The target is a YciI family protein from Alphaproteobacteria.

Target sequence: MHDQSTNQRADPADMAEVERLKALMLKKPYFMMTRTMLDPARMPEVMLQHYRWVIGLEKANKILLSGPVSDKAGKPGAGVTIFRAESFEEAEAMADADPFVSFGAVTYTMQRWQLNEGRITLQFDLSDQSCVIS

Starting nanobody, numbered sequentially along the chain: QVQLVESGGGLVQVGGSLRLSCVVSGSISRIYSMGWYRQAPGKRREMVADINRAGATLYAGSVKGRFTISRDNAKKTSYLQMNNVKPEDTGVYYCRLASPEIYWGQGTQVTVSS

The predicted pose of the binder on its target:
């Protein structure tokens, strides 16, 4: 009787293909700030200052992506911001300046985030000079 | 054990001035902001002023132009300068500290008399 098992450790051919796929990827490092509520009543009081802060950093090319989050029930969370930074120290200095953080509406965690995959599509129609991002 | 000690409360005449102080004692890793809230009898506690580590400020509309918040980072102290006080400013003033946790003082009474 042959003992044939199809469920075992990673196939060496699969691991070689993984390395080939990974070799093609962008692999660009960023820093991901994840906000957690600390004092939700403070958020409306600093909302304008927060958006000025994030848009200011976006215009300075310090933001890759940023936006609010919500849970499964639709309850708003505090948001995620992905920074262009060279170190944890640089990213944390920007995050500490977030009015949501600096006025005690939220706290945050910081993680190094490597961008490997994604797709952004830009469509331009010349008849009305419109752009659609998807 | 972090403690917030308010001082400077008391009786003040309408149109007068008063300066509140809040001193932070104990071991704390970082102070993001220091602020003042107040509560009048029968009313909810409301924000009066707050100042963050970089010196940016928040003020309630009812005190803007009359009150000034400041901080001395070396002394771990915030100050609320109350000018041109009104009867509506009467209440218990609480110091608030953000450090990713929120801390409150015990409160100091301010009474504005005519």
């Amino acid at each position: 009787m042959h003992d044939q098992s199809t469920n075992q450790r990673a196939d060496p051919a699969d691991m070689a293909e993984v390395e080939r796929l990974k070799a093609l990827m962008l692999k660009k490092p960023y820093f991901m700030m994840t906000r957690t509520m600390l004092d939700p009543a403070r958020m409306p009081e600093v909302m304008l200052q927060h958006y000025r802060w994030v848009i200011g950093l976006e215009k300075a090319n310090k933001i890759l992506l940023s936006g609010p989050v919500s849970d499964k029930a639709g309850k708003p969370g505090a948001g995620v911001t992905i920074f262009r930074a060279e170190s944890f120290e640089e990213a944390e200095a920007m995050a500490d300046a977030d009015p949501f953080v600096s006025f005690g509406a939220v706290t945050y965690t910081m993680q190094r985030w490597q961008l490997n995959e994604g797709r952004i599509t830009l469509q331009f129609d010349l008849s009305d000079q419109s752009c659609v991002i998807s | 054990q972090v403690q917030l000690v308010e001082s400077g409360g008391g009786l003040v005449q309408v149109g007068g001035s008063l300066r509140l102080s809040c001193v932070v004692s104990g071991s704390i890793s970082r102070i993001y902001s220091m602020g003042w809230y107040r509560q009048a009898p029968g009313k909810r506690r409301e924000m009066v002023a707050d100042i963050n580590r970089a010196g940016a400020t928040l003020y309630a509309g009812s005190v803007k132009g009359r009150f000034t918040i400041s901080r001395d980072n070396a002394k771990k102290t915030s100050y609320l300068q109350m000018n041109n006080v009104k009867p509506e400013d009467t209440g218990v003033y609480y110091c608030r500290l953000a450090s990713p946790e929120i801390y409150w003082g015990q409160g100091t009474q301010v009474t504005v008399s005519s």

All structures and outcomes here are computational predictions, untested in the laboratory.

## Step 1: positions 32 and 51

What do Tyr32→Ile and Ile51→Leu do to the starting nanobody? The predicted effect is positive, and this variant becomes the incumbent, the design that later edits build on and are compared with.

In CDR1, tyrosine rests against the target's Val101 and Ser102, while the smaller isoleucine keeps only Ser102. CDR2 position 51 grazes target Phe103 either way. The gain may come from new hydrogen bonds elsewhere, joining binder Tyr37 to target Glu45 and binder Arg96 to the Phe103 backbone.

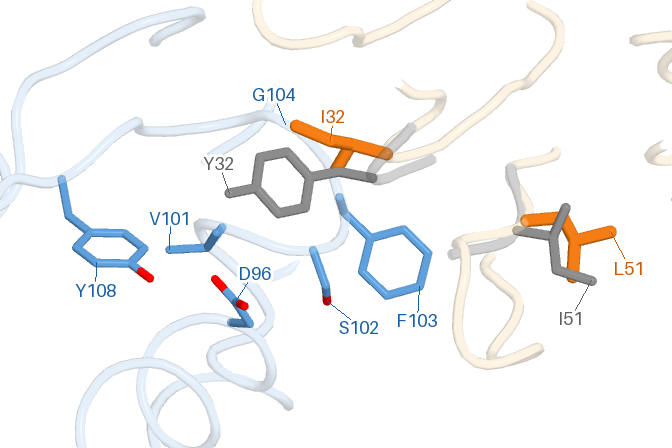
Tyr32→Ile and Ile51→Leu near target Val101, Ser102 and Phe103, with old side chains gray, new ones orange and target residues blue. These views use one predicted model apiece and draw its polar contacts as dashes; the text counts only contacts that most of the models share.

## Step 2: positions 32 and 56

How does the binder fare with Ile32→Asn and Ala56→Ile? The pair is expected to reduce affinity and is dropped.

Position 32 still meets target Ser102, and CDR2 position 56 still meets Phe103. Binder Tyr37 gains packing on target Arg42 as Leu58 loses it, and binder Ile102 reaches target Gly104. These exchanges do not clearly explain the decline.

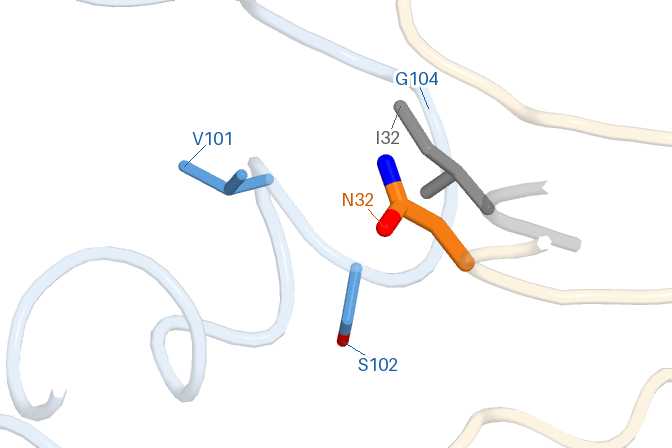
Ile32→Asn beside target Val101, Ser102 and Gly104.

## Step 3: positions 52 and 98

What follows from Asn52→Leu with Ala98→Tyr? The predicted effect is strongly negative, so the incumbent stays.

No reliable binding pose emerges. Asn52 in CDR2 normally lies against the target's Ser102 and Phe103 and hydrogen-bonds to the serine, which leucine's side chain cannot do. Ala98 in CDR3 only brushes target Gly104, where a tyrosine might not fit. Either edit could be responsible.

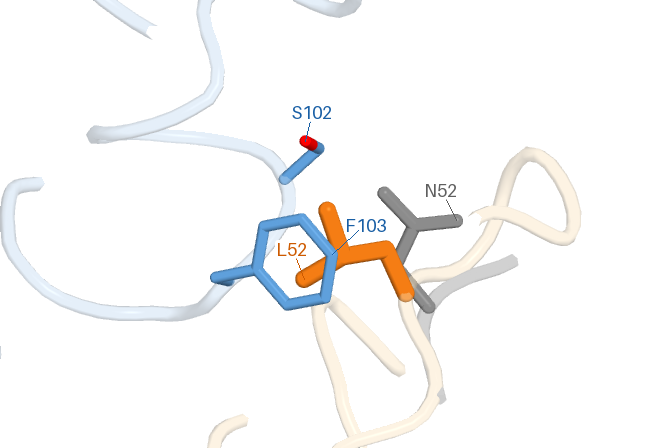
Asn52→Leu laid onto the incumbent's pose, near target Ser102 and Phe103.

## Step 4: positions 50 and 96

What happens with Asp50→Glu and Arg96→Asn? Affinity is expected to fall sharply, and neither edit is kept.

The variant cannot be placed on the target with confidence. In the incumbent, Asp50 in CDR2 forms a salt bridge with target Arg42 and packs against it and Phe103. Arg96 in CDR3 pairs with target Asp39 and hydrogen-bonds to the backbone of Phe103 and Gly104. Glutamate preserves charge but adds length, while asparagine loses both charge and reach.

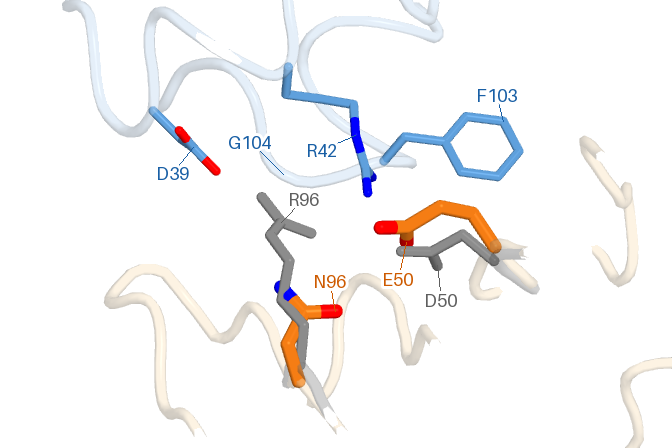
Arg96→Asn and Asp50→Glu overlaid on the incumbent's pose, with target Asp39, Arg42, Phe103 and Gly104.

## Step 5: position 101

What does reversing a CDR3 charge with Glu101→Arg do? It is expected to enhance affinity, giving a new incumbent.

The glutamate has no lasting contact with the target, and the arginine just brushes its Leu38. So light a touch explains little. A more favorable charge near target Asp39 may contribute, although no new salt bridge appears.

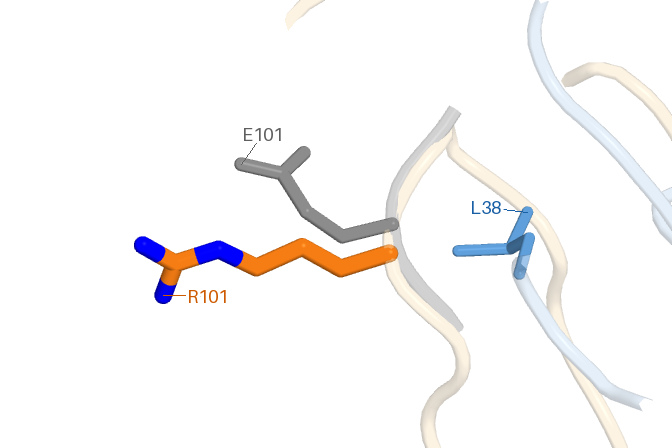
Glu101→Arg next to target Leu38.

## Step 6: positions 50 and 100

How do Asp50→Ile and Pro100→Lys compare with the incumbent? Their predicted effect is negative, and they are set aside.

Isoleucine keeps the packing on target Phe103 but cannot pair with Arg42, and lysine loses proline's light touch on target Leu38. The pose shifts, and binder Tyr37 loses its hydrogen bonds to target Arg42 and Glu45. Framework Met47 moves from Glu45 to Arg42, while CDR1 gains contacts with target Asp96 and Ser102. These gains apparently do not make up for the lost polar interactions.

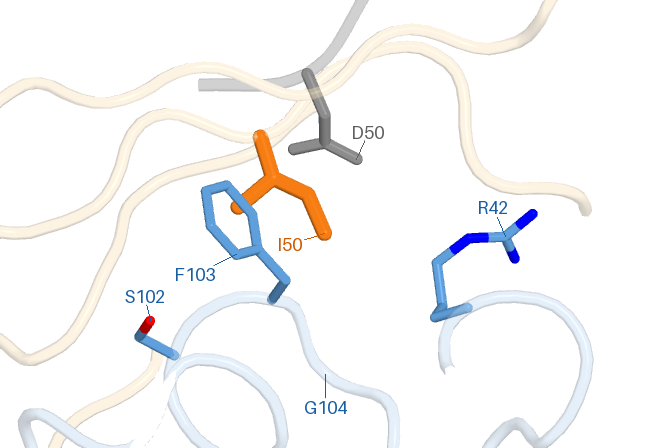
Asp50→Ile among target Arg42, Ser102, Phe103 and Gly104.

## Step 7: position 32

What if Ile32→Tyr alone restores the original residue? This is expected to reduce affinity, so isoleucine stays.

Tyrosine adds packing on target Val101 to that on Ser102, and binder Arg30 gains a salt bridge with target Asp96. The contacts do not account for the result, which shows that a design can touch more of the target and still fare worse.

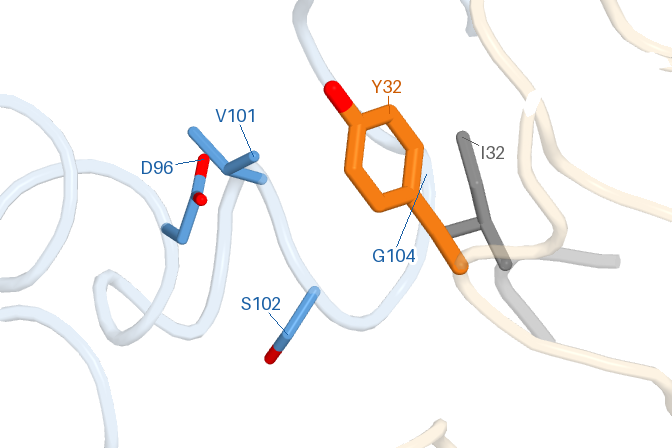
Ile32→Tyr near target Asp96, Val101 and Ser102.

## Step 8: positions 28 and 32

And if Ile32→Tyr comes with Ile28→Val? The predicted effect is negative, leaving the incumbent unchanged.

CDR1 position 28 makes no steady target contact with either side chain. Tyrosine again reaches target Val101 and now hydrogen-bonds to Thr107, while binder Arg30 pairs with target Asp96. Binder Tyr37 loses its bond to target Glu45, but the previous step declines without that loss, so it is at most a partial explanation.

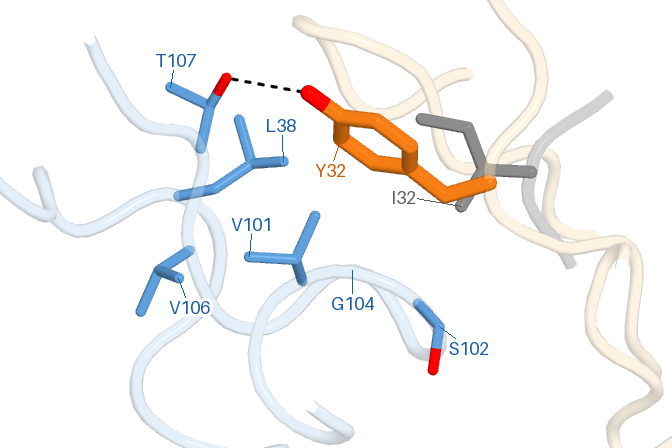
Ile32→Tyr with target Val101, Ser102 and Thr107.

## Step 9: positions 32, 58 and 102

What comes of combining Ile32→Glu, Leu58→Phe and Ile102→Pro? A large drop in affinity is expected, and all three are discarded.

The modelled complex has no dependable arrangement. Glutamate puts a charge where isoleucine meets target Ser102. Phenylalanine may crowd the site that Leu58 in CDR2 fills against target Arg42, Val46 and Phe103. Proline could bend CDR3 where Ile102 rests on target Leu38 and Asp39. Their separate effects are unknown.

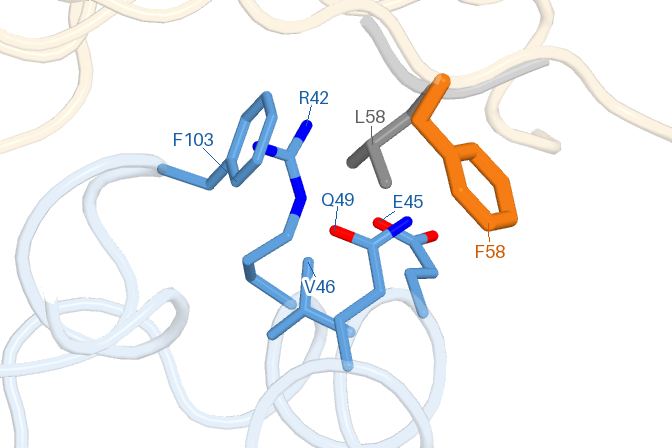
Leu58→Phe superimposed on the incumbent's pose, near target Arg42, Val46 and Phe103.

## Step 10: position 96

What does Arg96→Ala do by itself? The predicted effect is strongly negative, and the arginine is retained.

This single edit is enough to leave the pose uncertain. Alanine can replace neither the salt bridge to target Asp39 nor the bonds to the backbone of Phe103 and Gly104. Those interactions appear to outweigh any repulsion between binder Arg96 and the target's nearby Arg42.

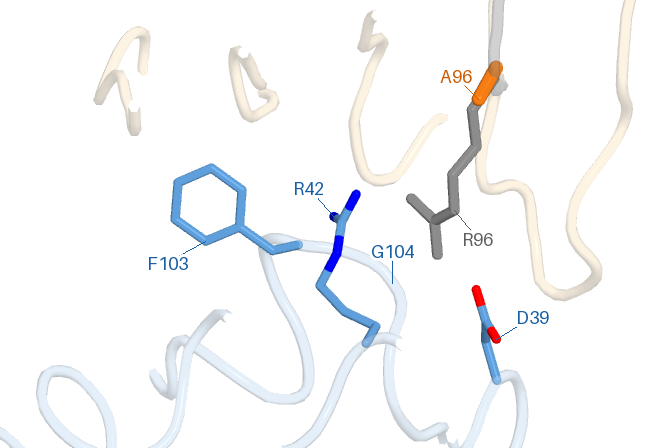
Arg96→Ala laid onto the incumbent's pose, with target Asp39, Arg42, Phe103 and Gly104.

## Step 11: positions 33, 96 and 102

How does the design respond to Ser33→Trp, Arg96→Ser and Ile102→Phe? They are expected to reduce affinity greatly and go no further.

No convincing pose is found. Ser33 in CDR1 lightly touches target Arg42 and residues 102 to 104, probably leaving little room for tryptophan. Phenylalanine adds bulk beside target Leu38 and Asp39. Given step 10, losing Arg96 could suffice to explain the result.

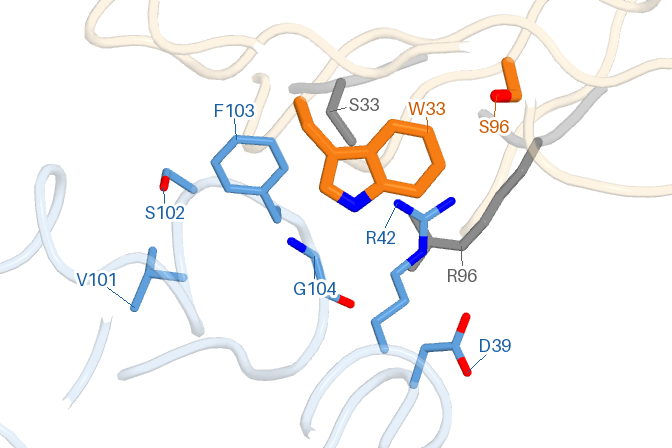
Ser33→Trp and Arg96→Ser near target Asp39, Arg42, Ser102 and Phe103.

## Step 12: positions 50 and 51

What is the result of Asp50→Glu with Leu51→Pro? The incumbent holds, as the predicted effect is heavily negative.

The binder has no trustworthy placement. Glutamate's extra length may misalign the salt bridge to target Arg42. Leu51 only skims target Phe103, but proline lacks a backbone NH and could distort the strand carrying Asp50. Glutamate is not tried alone, so its share is unclear.

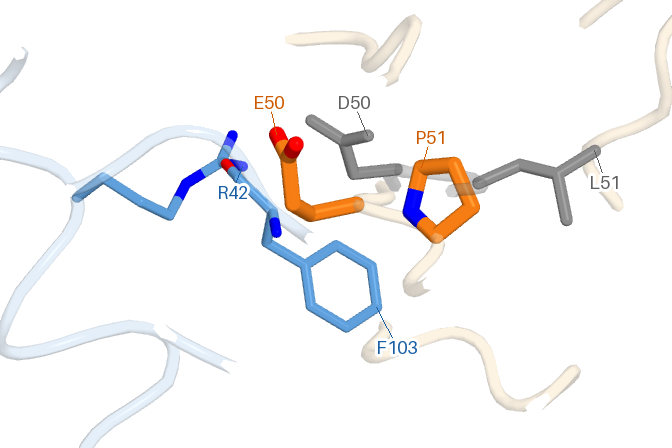
Asp50→Glu and Leu51→Pro overlaid on the incumbent's pose, beside target Arg42 and Phe103.

## Step 13: positions 32 and 58

Where do Ile32→Gln and Leu58→Lys lead? They are expected to reduce affinity severely, and both are rejected.

The prediction settles on no credible pose. Glutamine replaces a hydrophobic contact on target Ser102 with a flexible polar side chain. Lysine brings positive charge to leucine's site beside the target's nonpolar Val46 and Phe103 and positive Arg42. That mismatch is a plausible cause, though it is not isolated.

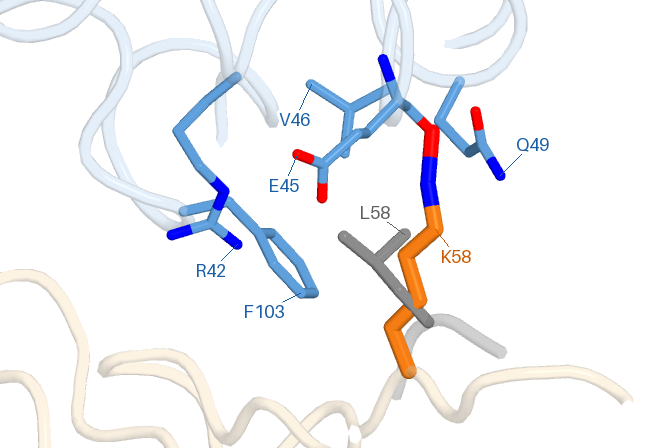
Leu58→Lys among target Arg42, Glu45, Val46 and Phe103.

## Step 14: positions 30, 32 and 100

What do Arg30→Lys, Ile32→Tyr and Pro100→Arg do together? The predicted effect is positive, and all three enter the incumbent.

Lys30 forms a salt bridge with target Asp96, where the incumbent's arginine has no stable contact. Tyr32 hydrogen-bonds to that same aspartate and packs against it, Val101 and Ser102. Arg100 keeps proline's faint contact with target Leu38 and also grazes Thr107. Binder Ile102 trades target Asp39 for Gly104, and Tyr37 loses its bond to target Glu45.

The joint hold on Asp96, absent in steps 7 and 8, may explain the gain, but no single edit can be credited.

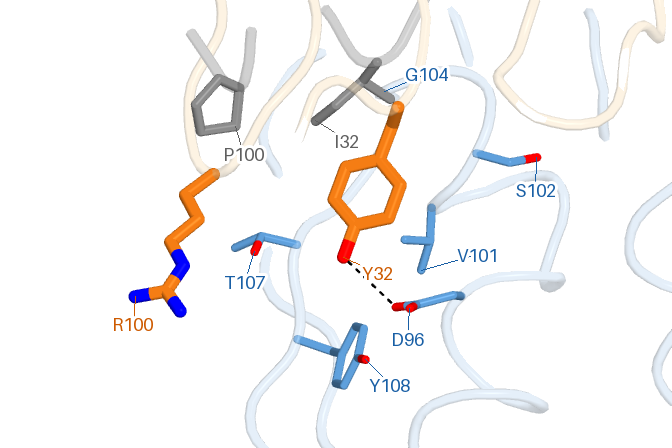
Ile32→Tyr and Pro100→Arg near target Asp96, Val101, Ser102 and Thr107.

## Step 15: positions 52 and 96

How do Asn52→Arg and Arg96→Thr fare? A steep loss of affinity is expected, so the incumbent stands.

The pose can no longer be predicted reliably. Arginine may be too long for asparagine's place against target Ser102 and Phe103. Threonine is short and uncharged, unable to form the salt bridge to target Asp39, and the result matches every other replacement of Arg96.

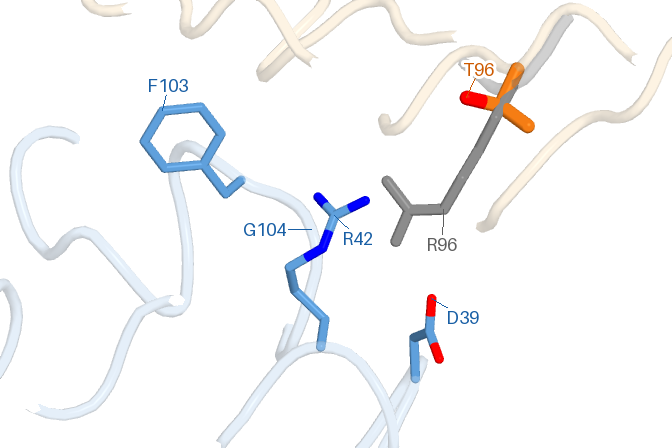
Arg96→Thr laid onto the incumbent's pose, with target Asp39, Arg42, Phe103 and Gly104.

## Step 16: positions 32 and 58

What is the effect of Tyr32→Gly with Leu58→Ile? The predicted effect is strongly negative, and the pair is not adopted.

Ile58 keeps leucine's contacts with target Arg42, Val46 and Phe103. Glycine gives up tyrosine's hold on target Asp96 and Val101 and only skims Ser102. Binder Arg96 also loses its bonds to the target backbone, though Ser33 gains one at Phe103. The contacts point toward the missing tyrosine, without ruling out a cost from isoleucine.

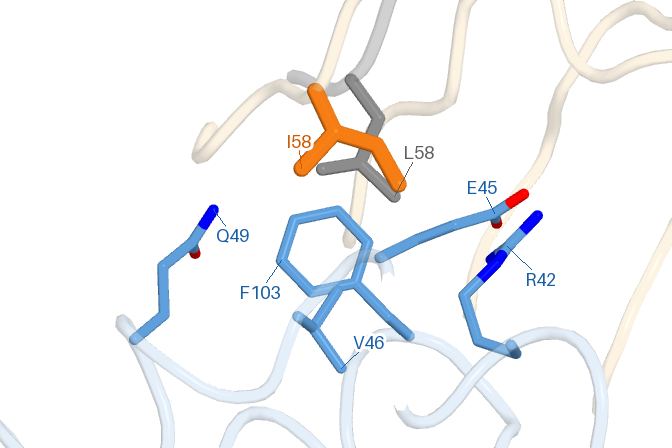
Leu58→Ile beside target Arg42, Val46 and Phe103.

## What the predictions favor

The best design comes from step 14 and differs from the start by Arg30→Lys, Ile51→Leu, Pro100→Arg and Glu101→Arg. It is expected to enhance affinity greatly over the starting nanobody, though its interface is predicted with only moderate confidence.

Final sequence: QVQLVESGGGLVQVGGSLRLSCVVSGSISKIYSMGWYRQAPGKRREMVADLNRAGATLYAGSVKGRFTISRDNAKKTSYLQMNNVKPEDTGVYYCRLASRRIYWGQGTQVTVSS

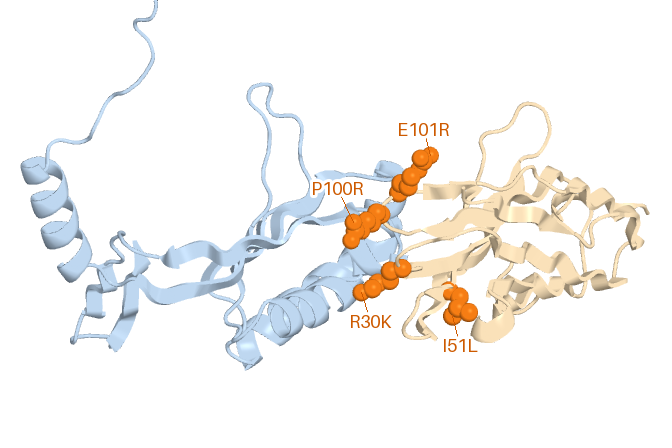
The final complex, with the target pale blue, the binder pale orange and side chains that differ from the start as orange spheres.

The predictions favor complementary charges on the binder. The clearest case is Arg96, which reaches target Asp39 and the backbone of Phe103 and Gly104. Binder Asp50 and Tyr37 hold target Arg42. Around target Phe103, the favored binder residues are a compact, polar Asn52, a small Ala56 and an aliphatic Leu58, with Ile102 covering target Leu38.

Binder position 32 depends on context: isoleucine is preferred in step 7, while tyrosine, bonded to target Asp96, is favored in the company of Lys30 and Arg100. At the edge of the interface, binder position 101 does better with arginine than glutamate.

Above all, the predictions argue against replacing Arg96. With less certainty, since these edits come in combinations, they also disfavor altering Asp50 or Asn52, adding bulk or charge at 58, stripping the side chain from 32, and placing proline at 51 or 102.